A lone methionine sits among leucines and alanines in the binding site of our target, a DUF721 domain-containing protein from Burkholderiales. The site runs across this helical surface and onto neighboring strands and loops, and our binder is an 81-residue miniprotein with three helices.

Target sequence: MPRRAPLPRLSVPMADALAGHEGLGSLLQRIQASNARLAAAGAALPAGLAAHVSAGPLDENGWTLLARSGSAAAKLRQCLPGIQQRLAQQGWPEVAIRVKVHVSREV

Starting binder: SLEQLEAWLGPPQRRKFRQMLRELERLMLEIERRRERRERGEDEEEEREIRRLKREAYRLLDNIYRFIERNATFFVEDVSQ

All structures and binding changes here are computed, with none measured. Each trial mutates the best design so far, called the reference, and is compared with it. Mutated residues always belong to the binder.

## Trial 1: Two aspartates and an isoleucine

We begin with Glu25Asp, Ala72Ile and Ser80Asp. Glu25, in helix 2, rests against target Met14, while Ala72 in helix 3 and Ser80 in the tail have no lasting partners. Following these mutations, predicted binding is essentially unaltered, so the reference stays. The pose shifts, Asp25 adds a hydrogen bond to target Ser11, and Asp80 pairs with target Arg77. Such polar contacts may only repay the cost of shedding water.

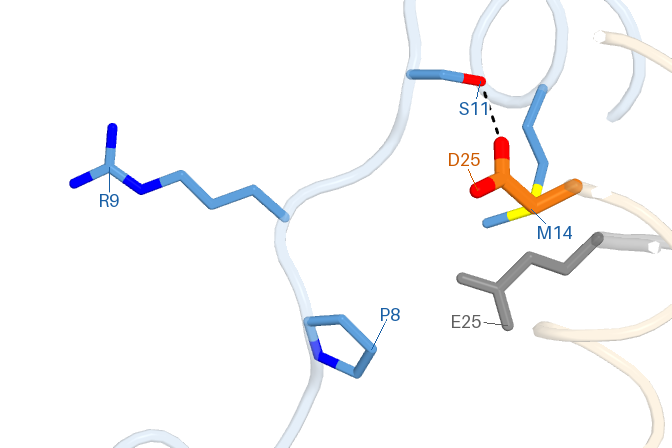
Glu25Asp near target Ser11 and Met14, with the old side chain gray, the new one orange and target residues blue. Each close-up shows one of several predicted models, with close polar atoms joined by dashes; the text follows the consensus of the predictions, so the two can differ.

## Trial 2: Redistributing aromatic rings

Next come Glu3Tyr, Tyr65Ser and Phe74Glu. Glu3, in helix 1, grazes target Leu7; in helix 3, Tyr65 covers target His21, Gly23 and Leu24, and Phe74 brushes target Lys100. For the binder carrying these mutations, predicted association is favored, and it becomes the reference.

In a shifted pose, Tyr3 lies against target Leu7, Pro8 and Leu10 and hydrogen-bonds to the Pro8 backbone. Ser65 retains only target Leu24, and Glu74 has no steady partner. Tyrosine plausibly suits that nonpolar loop, though its contribution is not isolated.

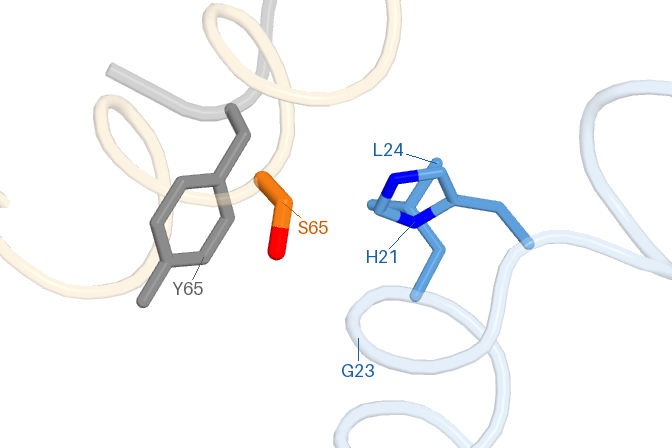
Tyr65Ser beside target His21, Gly23 and Leu24.

## Trial 3: A larger ring at position 3

This trial combines Tyr3Trp, Leu9Thr, Leu61Met and Val76Ile. Tyr3 holds the target's Pro8 loop, Leu61 in helix 3 meets target Ala17, His21 and Leu24, and Leu9 and Val76 skim target His102. The variant's predicted affinity is far lower than the reference's. It cannot be placed reliably, so we can only suspect a poor fit of tryptophan or methionine.

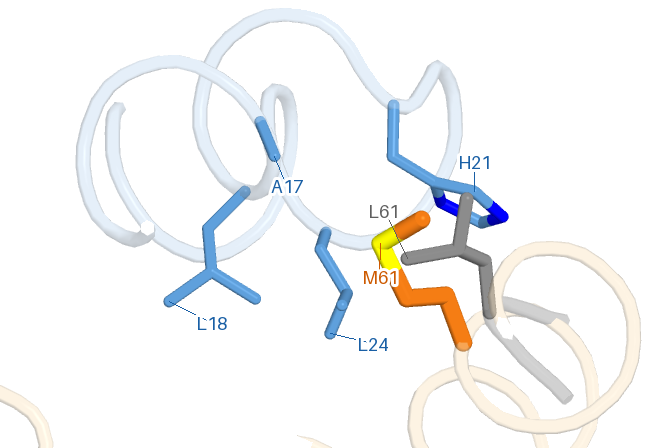
Leu61Met among target Ala17, Leu18, His21 and Leu24.

## Trial 4: The loop tryptophan

Let's talk about Trp8Leu, Pro11Tyr and Ile68Asn. Trp8, just after helix 1, contacts target Leu27, Arg30, Ile31, Gly56 and Pro57 and hydrogen-bonds to the Ala55 backbone. Pro11 grazes target Val103 and Arg105, and Ile68 meets target Leu27. The set greatly hurts predicted binding, leaving no dependable pose. Leucine cannot supply the indole's hydrogen bond, and asparagine is a polar partner for a leucine; either could matter.

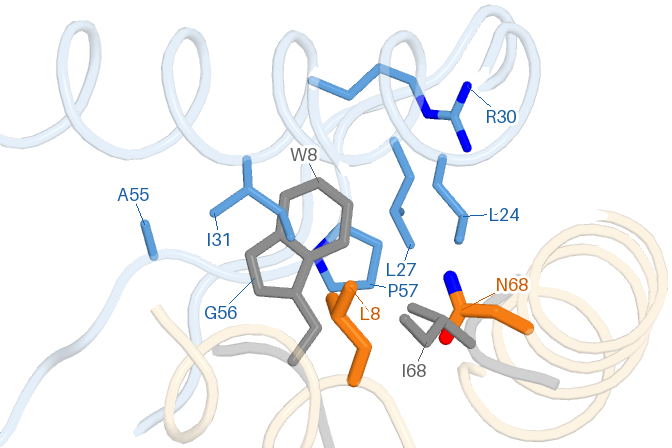
Trp8Leu and Ile68Asn with target Leu27, Ile31, Ala55 and Pro57.

## Trial 5: A glutamate in helix 1

Glu6Leu alone replaces a residue with no steady target partner. Following this mutation, predicted binding is sharply reduced, and the binder's placement becomes uncertain. The contacts do not explain this result. Perhaps glutamate supports the binder's own structure.

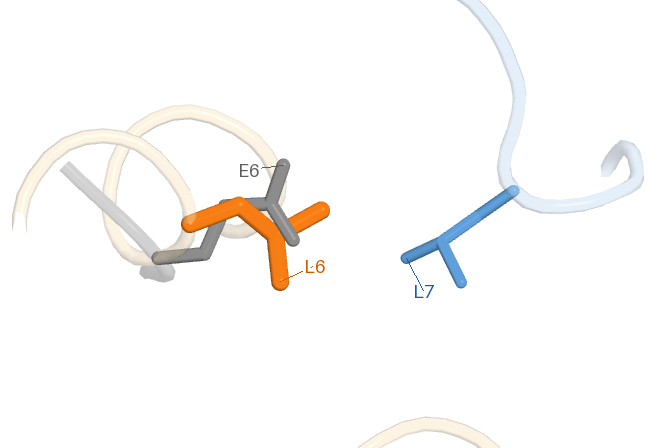
Glu6Leu near target Leu7.

## Trial 6: Branching at position 5

The mutations are Leu5Ile, Val76Gln and Asp78Tyr. Leu5, in helix 1, nestles among target Leu24, Leu27 and Leu28; Asp78 contacts target Val101, which Val76 only brushes. For this binder, predicted association is disfavored relative to the reference, with no clear pose. Isoleucine branches nearer the backbone and may fit the leucine cluster less well, but the other mutations could be responsible.

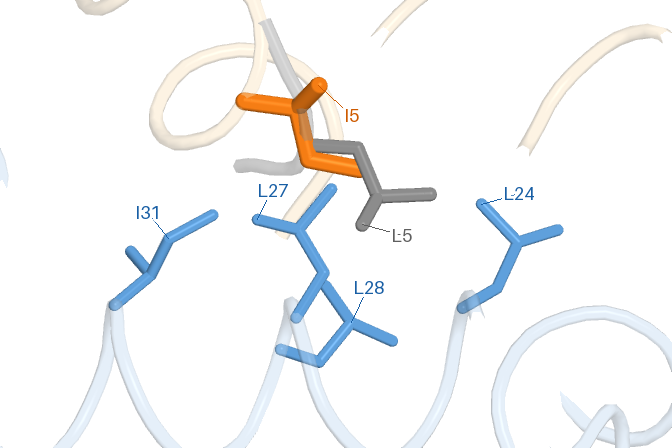
Leu5Ile facing target Leu24, Leu27, Leu28 and Ile31.

## Trial 7: The first and third helices

Now take Leu2Met, Tyr3Arg, Leu61Ile and Glu77Leu. Leu2 touches target Leu10 and Leu18, Tyr3 the target's Pro8 loop, and Leu61 the patch around target His21, while Glu77 skims target Val101. The variant's expected affinity is far lower. No trustworthy pose emerges, though reshaping several nonpolar contacts at once is a plausible cause.

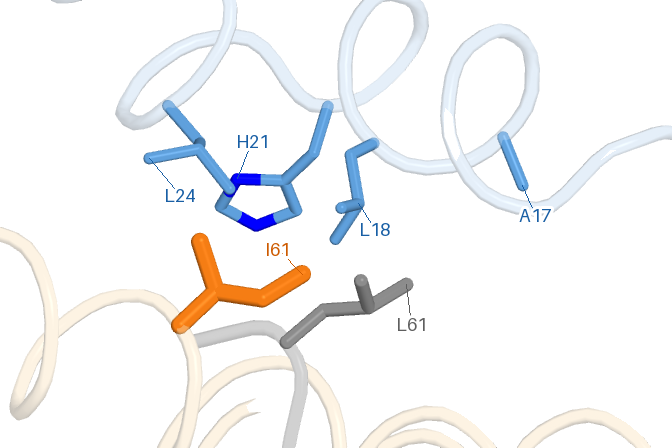
Leu61Ile with target Ala17, Leu18, His21 and Leu24.

## Trial 8: One mutation per helix

Consider Glu6Tyr, Leu24Met and Glu69Ser. Glu6 has no regular partner, binder Leu24 touches target Met14, and Glu69 forms a salt bridge with target Arg30. Together they badly hurt predicted binding, and the pose is unresolved. Serine cannot keep the salt bridge, and trial 5 suggests that losing Glu6 could itself be costly.

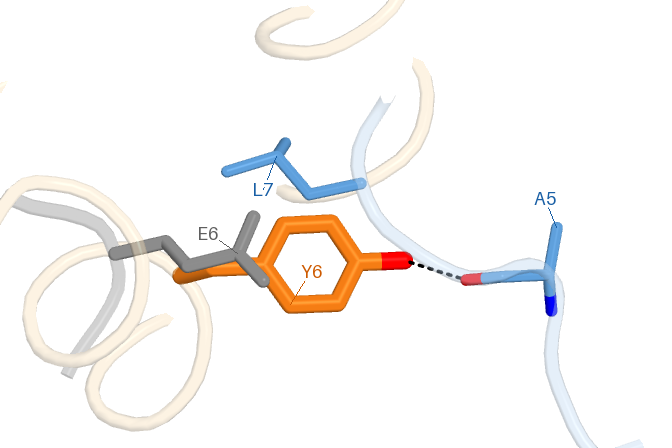
Glu6Tyr near target Ala5 and Leu7.

## Trial 9: Reshaping two leucines

Here we have Arg18Glu, Leu24Ile, Leu61Phe and Val76Ile. In helix 2, Arg18 meets target Leu7 and binder Leu24 meets target Met14. Leu61 sits by target His21, and Val76 lightly touches target Val101 and His102. Following these mutations, computed binding is greatly reduced, without a reliable pose. Phenylalanine may crowd its patch, although the charge reversal and altered branching are also suspects.

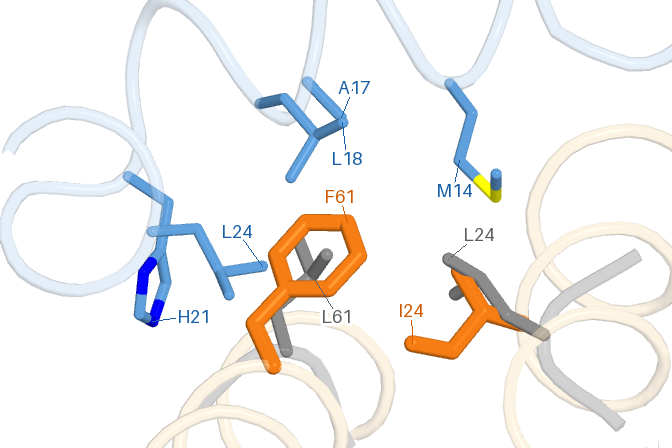
Leu61Phe and Leu24Ile against target Met14, Leu18, His21 and Leu24.

## Trial 10: One extra carbon

Val76Ile now appears alone, enlarging a helix 3 residue that just reaches target Val101 and His102. For this binder, predicted association is on par with the reference, which stays. Ile76 gains target Pro57, Leu66 and Lys100, but binder Phe75 loses those same partners, so the exchange probably cancels out. The losses in trials 3 and 9 therefore likely involve their other mutations.

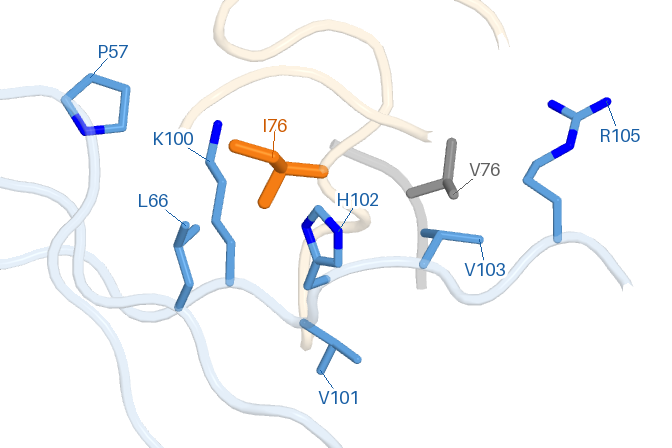
Val76Ile with target Pro57, Leu66, Lys100, Val101 and His102.

## Trial 11: Two alanines and a leucine

The next set is Gly10Ala, Ser65Ala and Glu77Leu. Loop residue Gly10 grazes target His102, Ser65 touches target Leu24, and Glu77 brushes target Val101. The variant's predicted affinity is lower. With its placement uncertain, contacts offer no explanation, though replacing glycine might strain the loop.

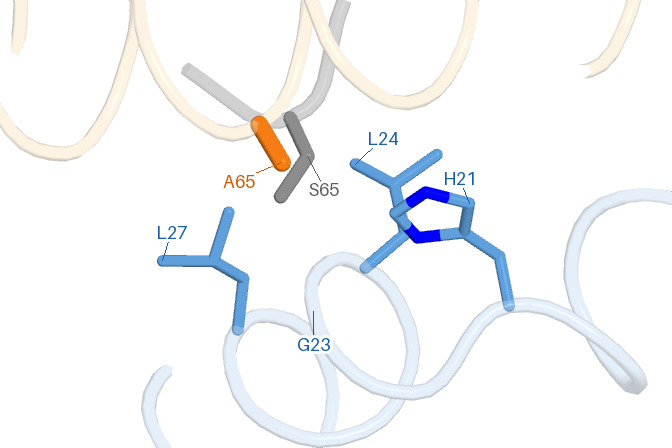
Ser65Ala beside target His21, Gly23, Leu24 and Leu27.

## Trial 12: An isomer at position 2

Let's talk about Leu2Ile, at the start of helix 1, where leucine contacts target Leu10 and Leu18. It helps predicted binding and is carried forward. Ile2 keeps both partners, while target Val101 passes from binder Asp78 to Val79 and binder Met28 loses target Met14. This mutation earns the credit alone, perhaps through a better-fitting shape, but the contacts give no clear reason.

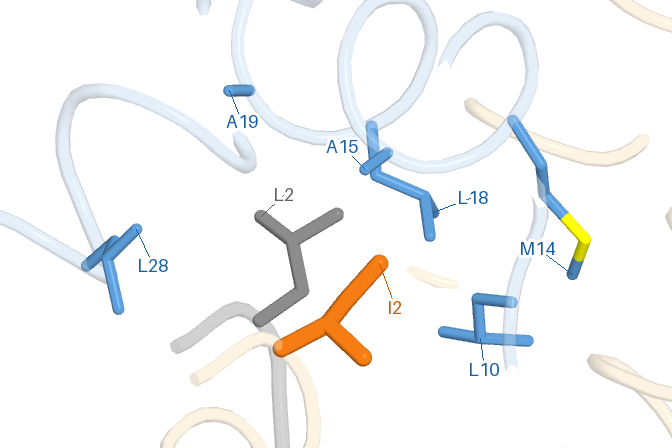
Leu2Ile among target Leu10, Ala15, Leu18 and Ala19.

## Trial 13: Adding negative charge

This trial brings Tyr3His, Arg14Glu, Arg22Asp and Val76Glu. In the new reference, Tyr3 touches target Leu10, neither helix 2 arginine has a steady partner, and Val76 shares a backbone hydrogen bond with target Val101. Following these mutations, predicted binding is strongly reduced. The pose shifts and His3 keeps target Leu10, but Glu76 lies close to target Asp59. Repulsion between these carboxylates probably contributes.

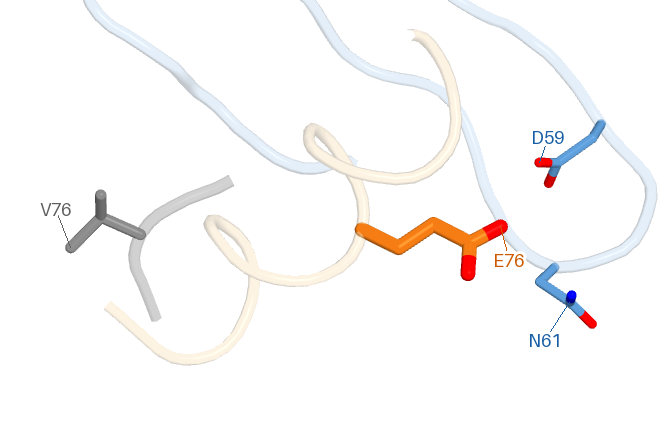
Val76Glu near target Asp59 and Asn61, with the old binder laid onto the new pose.

## Trial 14: Around the strands

We turn to Ala7Tyr, Trp8Leu and Phe75Tyr. Ala7 skims target Ile31 and His102, Trp8 bridges the target's helix and strand, and Phe75 contacts target Pro57, Leu66, Lys100 and His102. For this binder, modelled association is heavily disfavored, and no pose is convincing. Both variants containing Trp8Leu fare badly, which suggests that the indole matters, although neither isolates it.

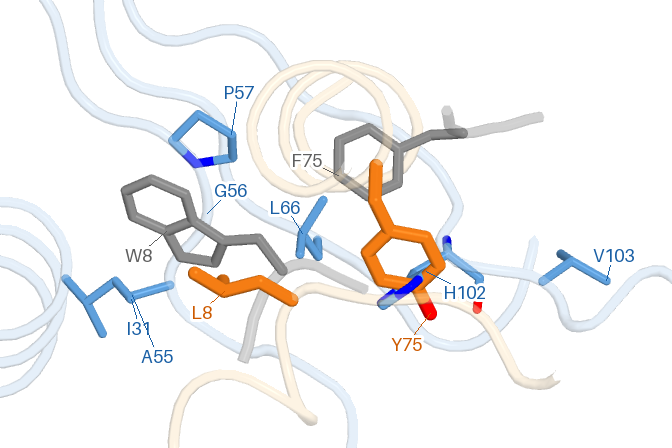
Trp8Leu and Phe75Tyr near target Ile31, Pro57, Leu66 and His102, with the variant laid onto the earlier pose.

## Trial 15: The end of helix 3

The mutations are Ala72Ile, Phe75Ile and Ser80Asp. Ala72 hardly reaches target Pro57, Phe75 covers that proline and nearby residues, and Ser80 lacks a steady partner. The variant's predicted affinity is higher, making it the reference.

The pose shifts, bringing binder Ile72, Ile75 and Val76 against target Pro57, while Asp80 forms a salt bridge with target Arg77. Aliphatic side chains plausibly suit the proline ring. Ala72Ile and Ser80Asp brought no net gain in trial 1, so their value may depend on Ile75 or other differences in background.

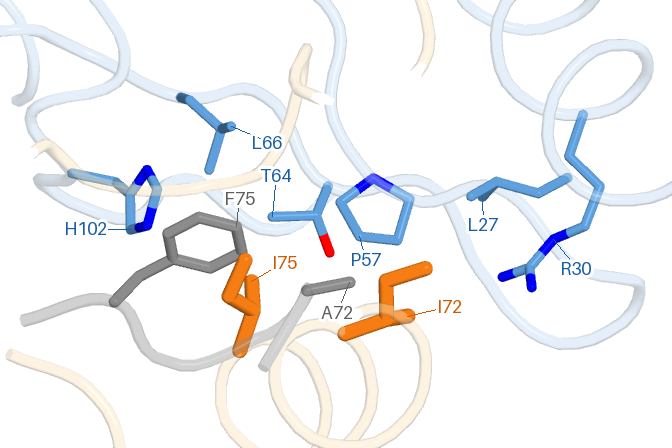
Phe75Ile and Ala72Ile around target Pro57, Leu66 and His102, with the old binder laid onto the new pose.

## Trial 16: The arginines of helix 2

Consider Arg14Glu, Arg15Leu, Arg18Ile and Glu25Asp. Arg14 lies against target Arg105, Arg15 has no lasting contact, Arg18 forms a salt bridge with target Glu106, and Glu25 touches target Leu10 and Met14. The combination severely hurts predicted binding. Yet Glu14 hydrogen-bonds to the target's Arg105 backbone, Ile18 reaches target Leu7 and Pro8, and Asp25 bonds to target Ser11. Losing the salt bridge, along with binder Leu5's hold on target Leu18 and Leu24, may outweigh these gains.

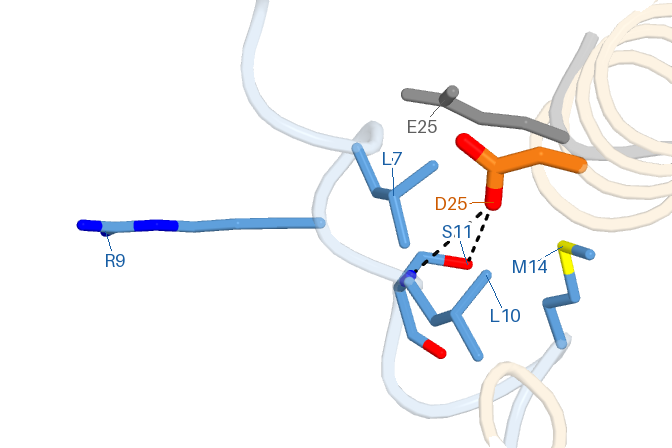
Glu25Asp with target Leu10, Ser11 and Met14.

## Trial 17: Further along helix 2

Arg18Leu, Glu25Asp and Leu29Gln change the partner of target Glu106, a neighbor of target Leu10 and Met14, and a residue without steady contacts, respectively. Following these mutations, expected binding is greatly reduced. Leu18 on the binder finds target Leu7 as the pose shifts, but binder Leu5 loses target Leu18, Leu24 and Leu28. Again, the missing salt bridge and loosened helix 1 packing are plausible causes.

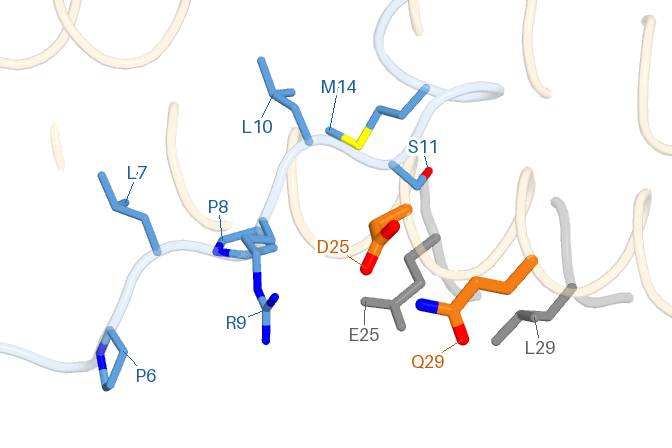
Glu25Asp and Leu29Gln with target Pro8, Leu10, Ser11 and Met14.

## Trial 18: Small polar side chains and an isoleucine

Now take Ala7Ser, Ser65Asn, Val76Ile and Asp78Ser. The first three positions touch target Ile31, Leu24 and Pro57, respectively, and Asp78 makes a backbone hydrogen bond to target Lys100. For the binder carrying this set, predicted association is favored, and it becomes the reference.

Asn65 spans target His21, Gly23 and Leu24. Ile76 keeps target Pro57 and takes over the backbone bond to Lys100, while Ser78 disengages and Ser7 only grazes target Ile31. Fuller coverage by Asn65 may help. Val76Ile was neutral alone in trial 10, so any benefit from it probably depends on its surroundings.

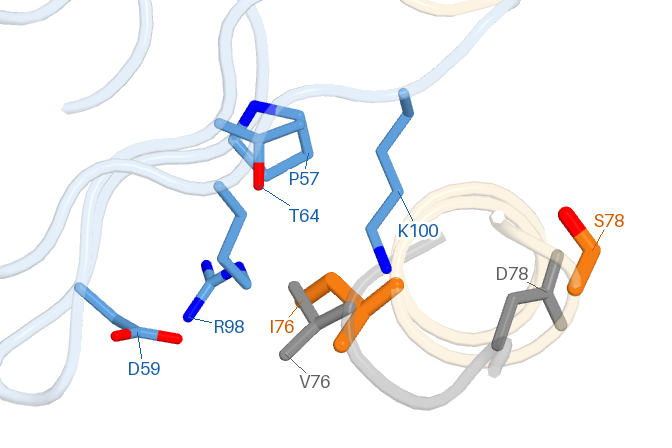
Val76Ile and Asp78Ser near target Pro57, Asp59, Arg98 and Lys100.

## Trial 19: A ring at position 75

This set comprises Leu29Gln, Arg51Glu and Ile75Phe. Only Ile75 has steady partners, target Pro57 and His102. The variant's predicted affinity is far lower. Phe75 keeps target His102 but trades Pro57 for Leu66, and binder Gln4 loses its hydrogen bond to target Gln32. Earlier references accommodated phenylalanine, so it may fit poorly only among its present neighbors. The other mutations could also act through the binder's fold or charge.

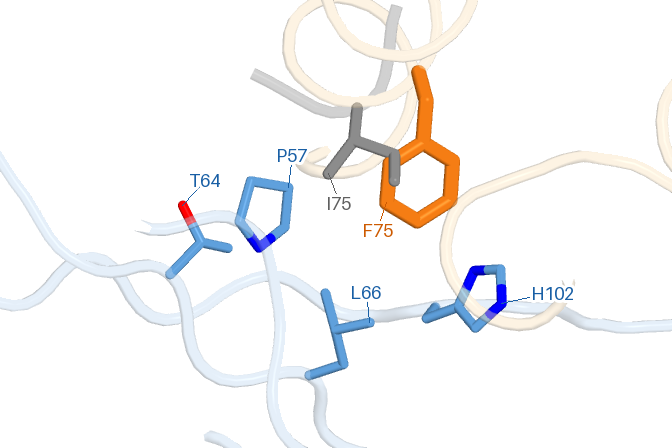
Ile75Phe among target Pro57, Thr64, Leu66 and His102.

## What this target wants

The best design comes from trial 18 and is predicted to bind far better than the start. It carries Leu2Ile, Glu3Tyr, Ala7Ser, Tyr65Asn, Ala72Ile, Phe74Glu, Phe75Ile, Val76Ile, Asp78Ser and Ser80Asp.

Final binder: SIYQLESWLGPPQRRKFRQMLRELERLMLEIERRRERRERGEDEEEEREIRRLKREAYRLLDNINRFIERNITEIIESVDQ

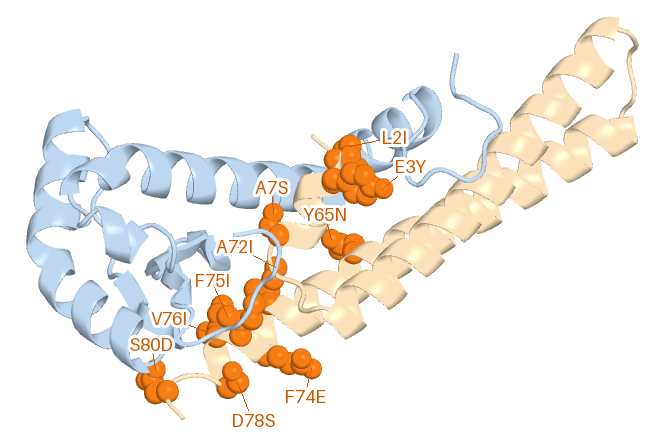
The final complex, with the target pale blue, the binder pale orange and side chains that differ from the start as orange spheres.

The predictions favor nonpolar side chains along the target's helical surface, from Met14 to Leu28. The binder supplies Ile2, Leu5, Leu21, Leu24, Met28, Leu61, Ile64 and Ile68, with Ile2 the only improvement shown in isolation. The favored design also places Tyr3 on target Pro8, Trp8 between target Ile31 and Pro57, and isoleucines 72, 75 and 76 around Pro57. Both aromatic residues combine packing with a hydrogen bond to the target's backbone.

Polar partners complete the interface: binder Gln4 meets target Gln32, binder Asp62 and Asn65 meet target His21, and binder Glu69 pairs with target Arg30.

The predictions disfavor replacing binder Glu6 with leucine, despite its lack of steady contacts. More tentatively, since these mutations came in groups, they argue against shrinking binder Trp8, reshaping Leu5 or Leu61, removing Arg18, returning phenylalanine to the isoleucine cluster, or placing an acid at position 76 near target Asp59.